A binder for the bacterial small ribosomal subunit protein uS9 faces a chemically mixed site. An exposed β-strand edge offers backbone hydrogen bonds, but it lies among long, positively charged side chains, with nonpolar patches on the neighbouring helices. Backbone geometry, charge and packing all have to be accommodated on one surface.

Target sequence: MEAVGRRKTSIARVRLFAGKTTTVSINEKPLAKYFPTKELQDIVVEPLKELKLSEHFGISVKVKGGGAHSQAEAIRHGLARTLVAYDITWRKSLKHAGFLKRDPRAKERRKFGLKKARKAPQWSKR

Starting minibinder, 65 residues: DYDDENERVYILVRVYLEGEQIIVEALVVIPPADEPEPNPEAQRWMREFIEESIEIAARQAAAAQ

Backbone model:
Amino acid sequence: MEAVGRRKTSIARVRLFAGKTTTVSINEKPLAKYFPTKELQDIVVEPLKELKLSEHFGISVKVKGGGAHSQAEAIRHGLARTLVAYDITWRKSLKHAGFLKRDPRAKERRKFGLKKARKAPQWSKR
Amino acid sequence: DYDDENERVYILVRVYLEGEQIIVEALVVIPPADEPEPNPEAQRWMREFIEESIEIAARQAAAAQ
């Protein structure tokens, strides 16, 4: 983990909606085509696996920047955030699993909180 | 003890209806540890996301009338 991995910006845009079957599309490609390794595929869908859901979701992602692993992590984070916004009762499970990082207020700060989000870990005290 | 100040994440989230279906969208930007501001492309993605949100809100307001 030392001196690696975080030199490039990763940008992920995740769209989530209810559907008949759970599908994942990344940059207009199926998940398996975009991320060929099972490890990366599993990273992306971990939030869904963490929640024992009877509901199915369509998930569409546009991602850019960073390496494949960084992109998968950005997508995982975005997917977790969309799930919390869809149903707040899932927040505790997703936070416990570590998918929300330490930034639960970002939803309330989408207009001003970008700089304040990196100023202090005011709610993630160890 | 906060040893992860280099893990800055920028997040925008919106929720809206498209027809009868709830749509949730999130934009996540994870900049490199040595760059405190999102780069110009990330800023463009965030701006576009915000502009789209305004258009969506206007569309939803019109549909409510």

All structures here were computed, and every change in binding reflects how a prediction model rated the interface, with nothing measured.

At the start, the binder's second strand ran along the target's strand edge, with binder Val24, Ala26, Val28 and Ile30 making backbone hydrogen bonds to target Leu16, Val14, Ala12 and Ser10, respectively. The binder's helix lay across the target's sheet. Each design was made from and compared with the parent, the best design up to that point, and only improvements were carried forward.

## Design 1: P31M

P31M left the binder's predicted hold on the target tighter than the parent's. Binder Pro31, near the end of the second strand, had only grazed target Thr9, whereas methionine packed against it. The binder shifted, and its Pro32 gave up contact with that threonine. The longer, flexible side chain probably fitted this target loop better. This design became the parent.

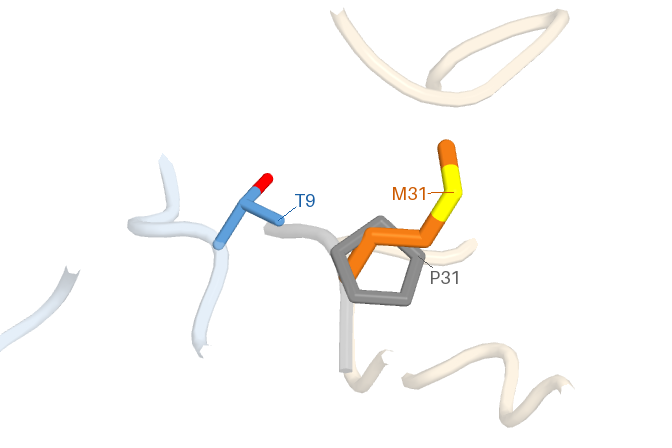
P31M beside target Thr9, with the old side chain gray, the new one orange and target residues blue. In every panel, a dashed line is a polar contact in that particular model; the text goes by what most predictions agree on, which may be fewer bonds.

## Design 2: E18N/E25S

The predicted verdict on E18N/E25S was far worse. Binder Glu18, on the first strand, had formed a salt bridge with target Arg15, while Glu25, on the second, had paired with target Arg13 and Arg15. Asn18 found no lasting partner, although Ser25 still packed against and hydrogen-bonded to Arg15 in a shifted pose. Removing negative charge beside these arginines was the likely cost, but neither mutation was tested alone.

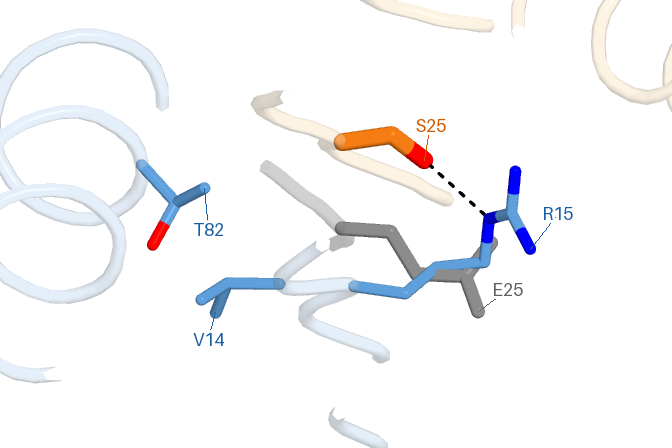
E25S with target Val14, Arg15 and Thr82.

## Design 3: D3Y

When the binder was modified by D3Y, its predicted affinity held steady. Asp3, in the binder's N-terminal loop, had only brushed target Arg7, and tyrosine made no stable contact. There was apparently little to lose here in this parent.

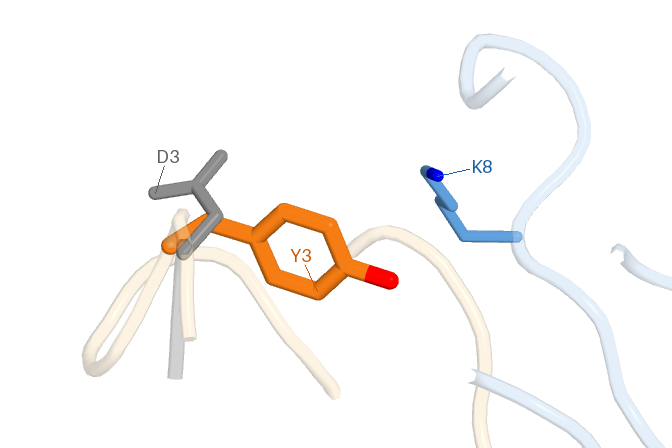
D3Y near target Lys8.

## Design 4: R14Y

For R14Y, computed binding was about level with the parent's. Binder Arg14, on the first strand, had placed a positive charge close to target Arg13, and tyrosine replaced that pairing with a hydrogen bond. However, the pose moved, and the salt bridge from binder Glu18 to target Arg15 disappeared, as did packing between binder Val29 and target Ile11. Gains and losses may have cancelled.

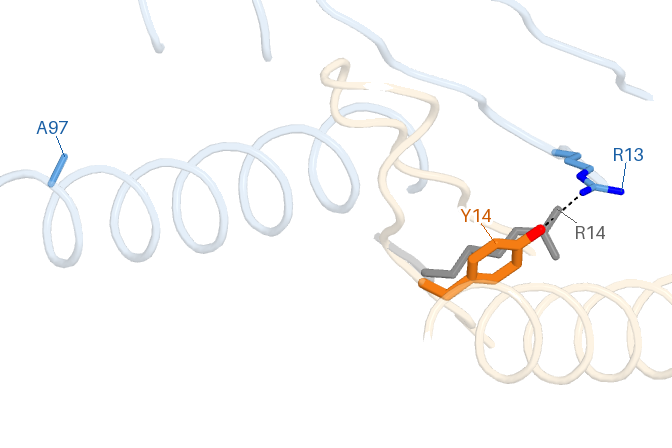
R14Y with target Arg13 and Ala97.

## Design 5: V15I/V28M

V15I/V28M, in the binder's strands, strongly disfavored predicted binding. Binder position 15 traded contact with target Trp90 for Ala85. Binder Met28 kept valine's backbone bond to target Ala12 and its packing on His77, and also reached target Ala74 and Gly78. Extra bulk against this helix may have pushed the binder out of position, though the mutations could not be judged separately. Touching more residues did not mean a better fit.

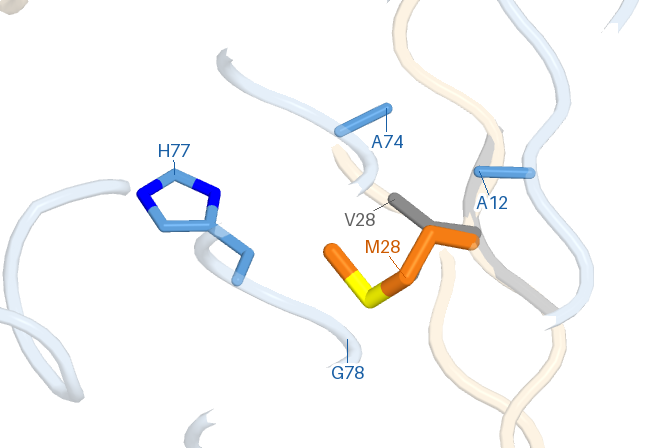
V28M among target Ala12, Ala74, His77 and Gly78.

## Design 6: V28M/V29A

V28M/V29A left the modelled grip looser than the parent's. Binder Met28 again extended to target Gly78, while shortening binder Val29 to alanine removed most of its packing on target Ile11. Both designs containing Met28 fell behind, which cast suspicion on a large residue there, but the lost valine contact could also explain this result.

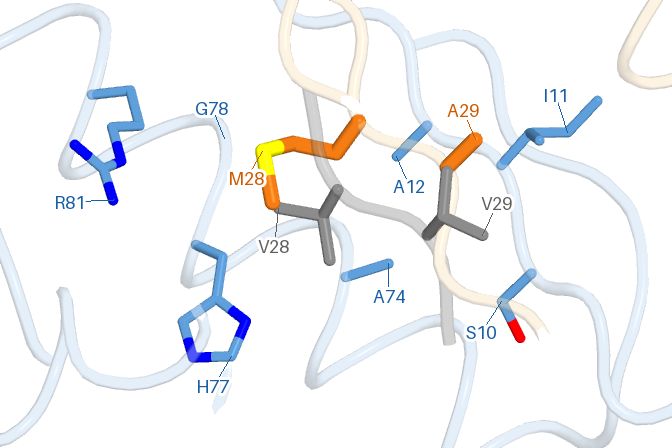
V28M/V29A with target residues including Ile11, Ala12, His77 and Gly78.

## Design 7: L17F

In a word, the prediction for L17F was neutral. Binder Leu17, on the first strand, had made only glancing contact with target Leu94, and phenylalanine settled against nothing on the target. The larger hydrophobic group seemingly had no surface to bury against.

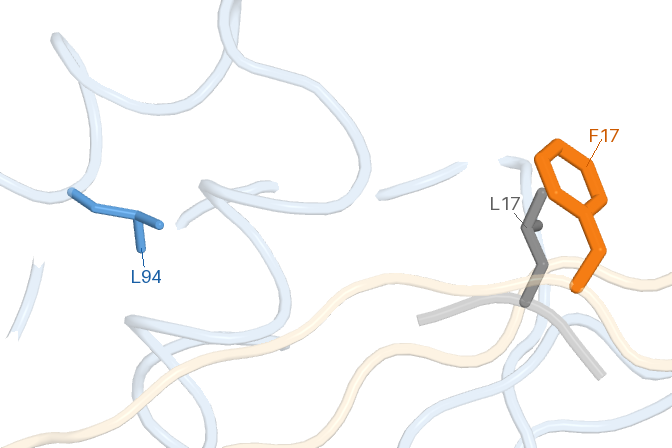
L17F near target Leu94.

## Design 8: P32E/N39H

With P32E/N39H, the binder's computed affinity fell. Binder Pro32, at the end of the second strand, had rested on target Arg7. Glutamate only skimmed target Arg7 and Lys8, forming no salt bridge despite its complementary charge. In the following loop, binder His39 packed on target Thr9 more closely than asparagine had. Losing proline's packing and rigidity was a plausible cause, although the histidine may have contributed.

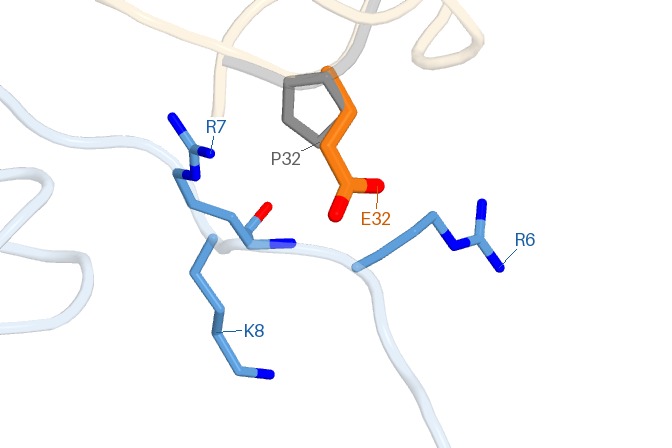
P32E beside target Arg6, Arg7 and Lys8.

## Design 9: Q21M

For Q21M, predicted binding was essentially steady. Binder Gln21, early in the second strand, had lain against target Phe17 and hydrogen-bonded to the backbone of target Ala18. Methionine kept only the packing, suggesting that the hydrogen bond was dispensable or that nonpolar contact made up for it.

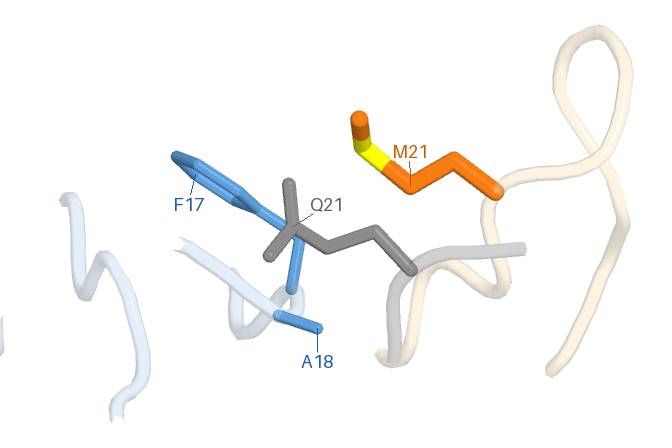
Q21M with target Phe17 and Ala18.

## Design 10: I23N

I23N, within the binder's pairing strand, was predicted to disfavor binding. Isoleucine had packed against target Arg15 and Phe17, and asparagine exchanged that packing for a hydrogen bond to Arg15. An aromatic ring and an arginine's carbon chain both offer nonpolar surface, and covering it appeared to be worth more than the new polar bond.

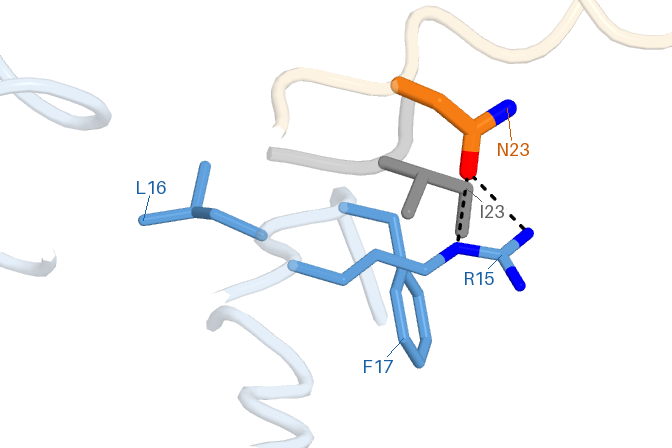
I23N with target Arg15, Leu16 and Phe17.

## Design 11: I30W/E41G

I30W/E41G left the predicted hold far looser. Binder Ile30 had paired with the backbone of target Ser10 and packed on Ala74, while Glu41, on the binder's helix, had lain against target Lys64 in a salt bridge. The variant could not be placed reliably, so its contacts were unknown. Tryptophan may have been too large, and glycine removed a charge and may have destabilized the helix.

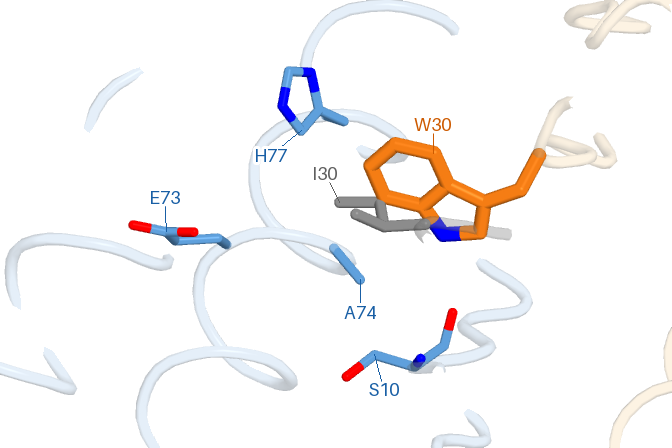
I30W laid onto the parent's pose, with target Ser10, Glu73, Ala74 and His77.

## Design 12: I11V

The computed effect of I11V was best summed up as neutral. On the binder's first strand, valine packed against target Arg81 as isoleucine had. Both are β-branched and suit a strand, and the extra carbon seemed unnecessary.

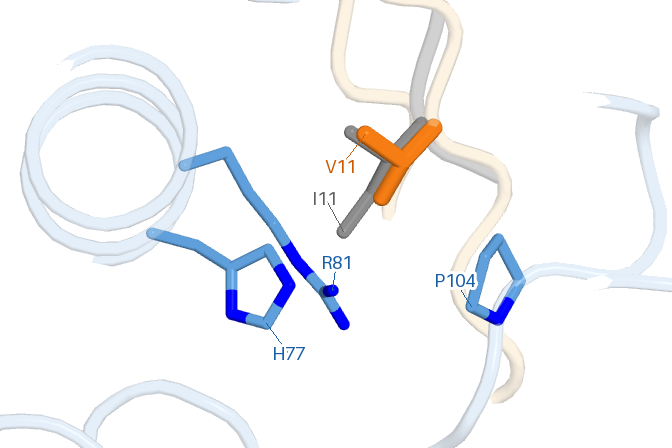
I11V with target His77, Arg81 and Pro104.

## Design 13: D3Y/N39S

Altering the binder's loops through D3Y/N39S left its expected affinity about the same. Binder position 3 swapped a faint contact with target Arg7 for one with Asp103, and binder Ser39 grazed target Thr9 much as asparagine had. Both positions stayed at the fringe of the interface, consistent with the lack of change.

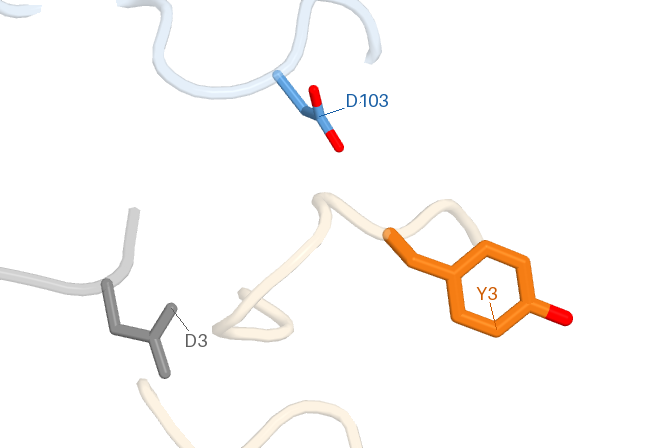
D3Y near target Asp103.

## Design 14: I30L

For I30L, modelled binding stayed about level. Binder Leu30 preserved the backbone bond to target Ser10 and the packing on Ala74, and added contact with target Glu73, while binder Val29 slipped off target Ile11. The position thus appeared to tolerate another aliphatic side chain of the same size.

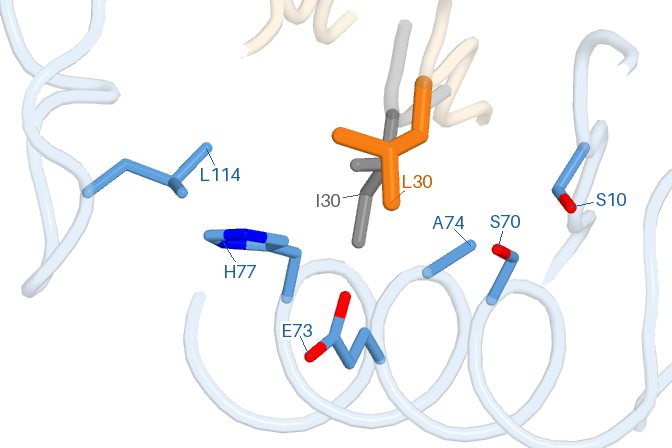
I30L with target residues including Ser10, Glu73, Ala74 and His77.

## Design 15: E5P

E5P, in the binder's N-terminal loop, favored predicted binding. Neither glutamate nor proline made lasting contact with the target, so direct contacts did not explain the gain. The pose shifted, and proline may have restricted the loop to a more suitable shape. This design, carrying P31M and E5P, became the parent.

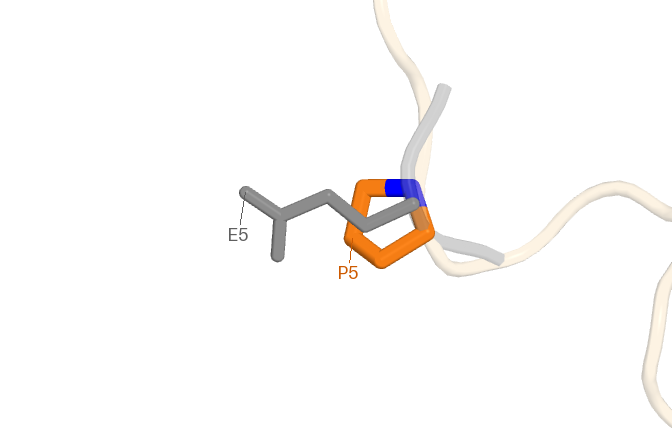
E5P, with no target residue close enough to be drawn.

## Design 16: E7F/I50R

E7F/I50R tightened the binder's computed hold relative to the parent. Binder Glu7, on the first strand, had formed a salt bridge with target Arg7, and phenylalanine packed against that arginine instead. Binder Asp3 also gained packing on target Lys101. Position 50, on the binder's helix, had no stable target contact before or after. Aromatic rings can interact well with arginine, but an indirect contribution from Arg50 could not be excluded. Both mutations were carried forward.

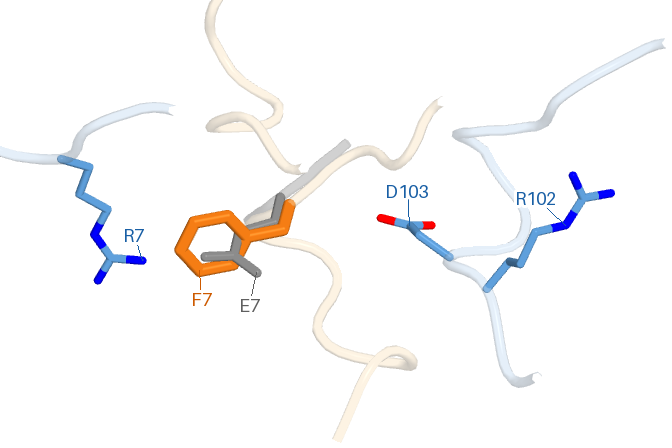
E7F with target Arg7, Arg102 and Asp103.

## Design 17: V9S

V9S came out neutral in the prediction. Binder Val9, on the first strand, had lightly touched target Ala106 and Lys107, and serine made similarly marginal contact with target Glu108. Neither seemed to contribute much, and the parent was retained.

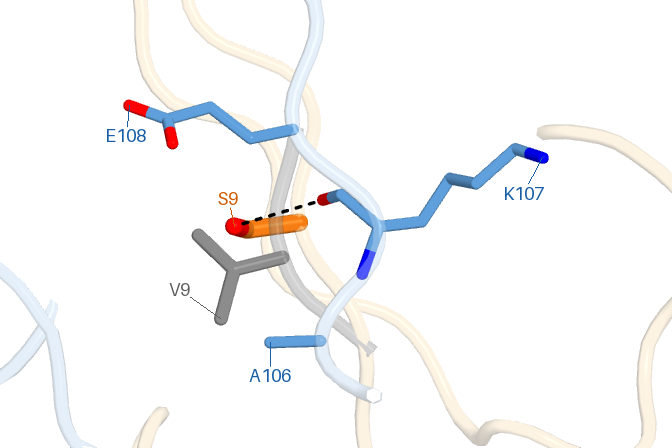
V9S near target Ala106, Lys107 and Glu108.

## The final design and what the target wants

The best design overall was Design 16, carrying E5P/E7F/P31M/I50R, and its predicted binding was far better than that of the start.

Final sequence: DYDDPNFRVYILVRVYLEGEQIIVEALVVIMPADEPEPNPEAQRWMREFREESIEIAARQAAAAQ

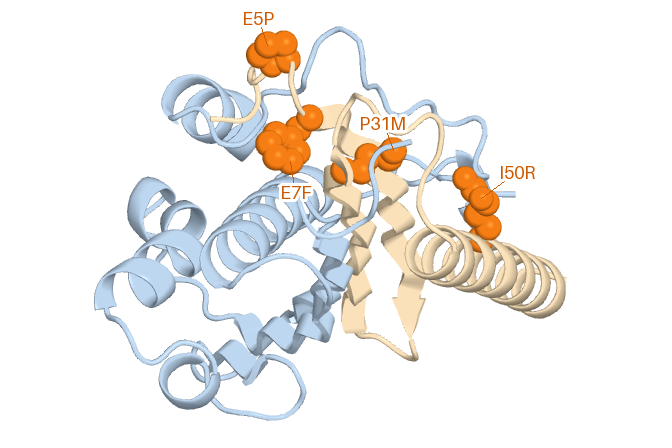
The whole final complex, with the target pale blue, the binder pale orange and side chains that differ from the start as orange spheres.

The predictions favored a binder that extended the target's sheet through the backbones of binder Val24, Ala26, Val28 and Ile30, with modest aliphatic side chains along that strand. They preferred nonpolar packing at binder position 23, accepted isoleucine or leucine at 30, and favored methionine over proline at 31. Binder Trp45, never varied, covered the target's sheet from the helix.

Around this core, the best design matched target Arg15 with binder Glu18 and Glu25, target Lys64 with binder Glu41, and target Arg13 with binder Glu52. Elsewhere in the binder, the predictions favored Pro5, and Phe7 together with Arg50, while the substitutions tried at 3, 9, 11, 14, 17 and 21 made little difference.

They disfavored neutralizing binder Glu18 and Glu25 together and placing a small polar residue at 23. Larger residues at 28 or 30, and the loss of Val29, Pro32 or Glu41, also warrant caution, though each was seen only alongside another mutation.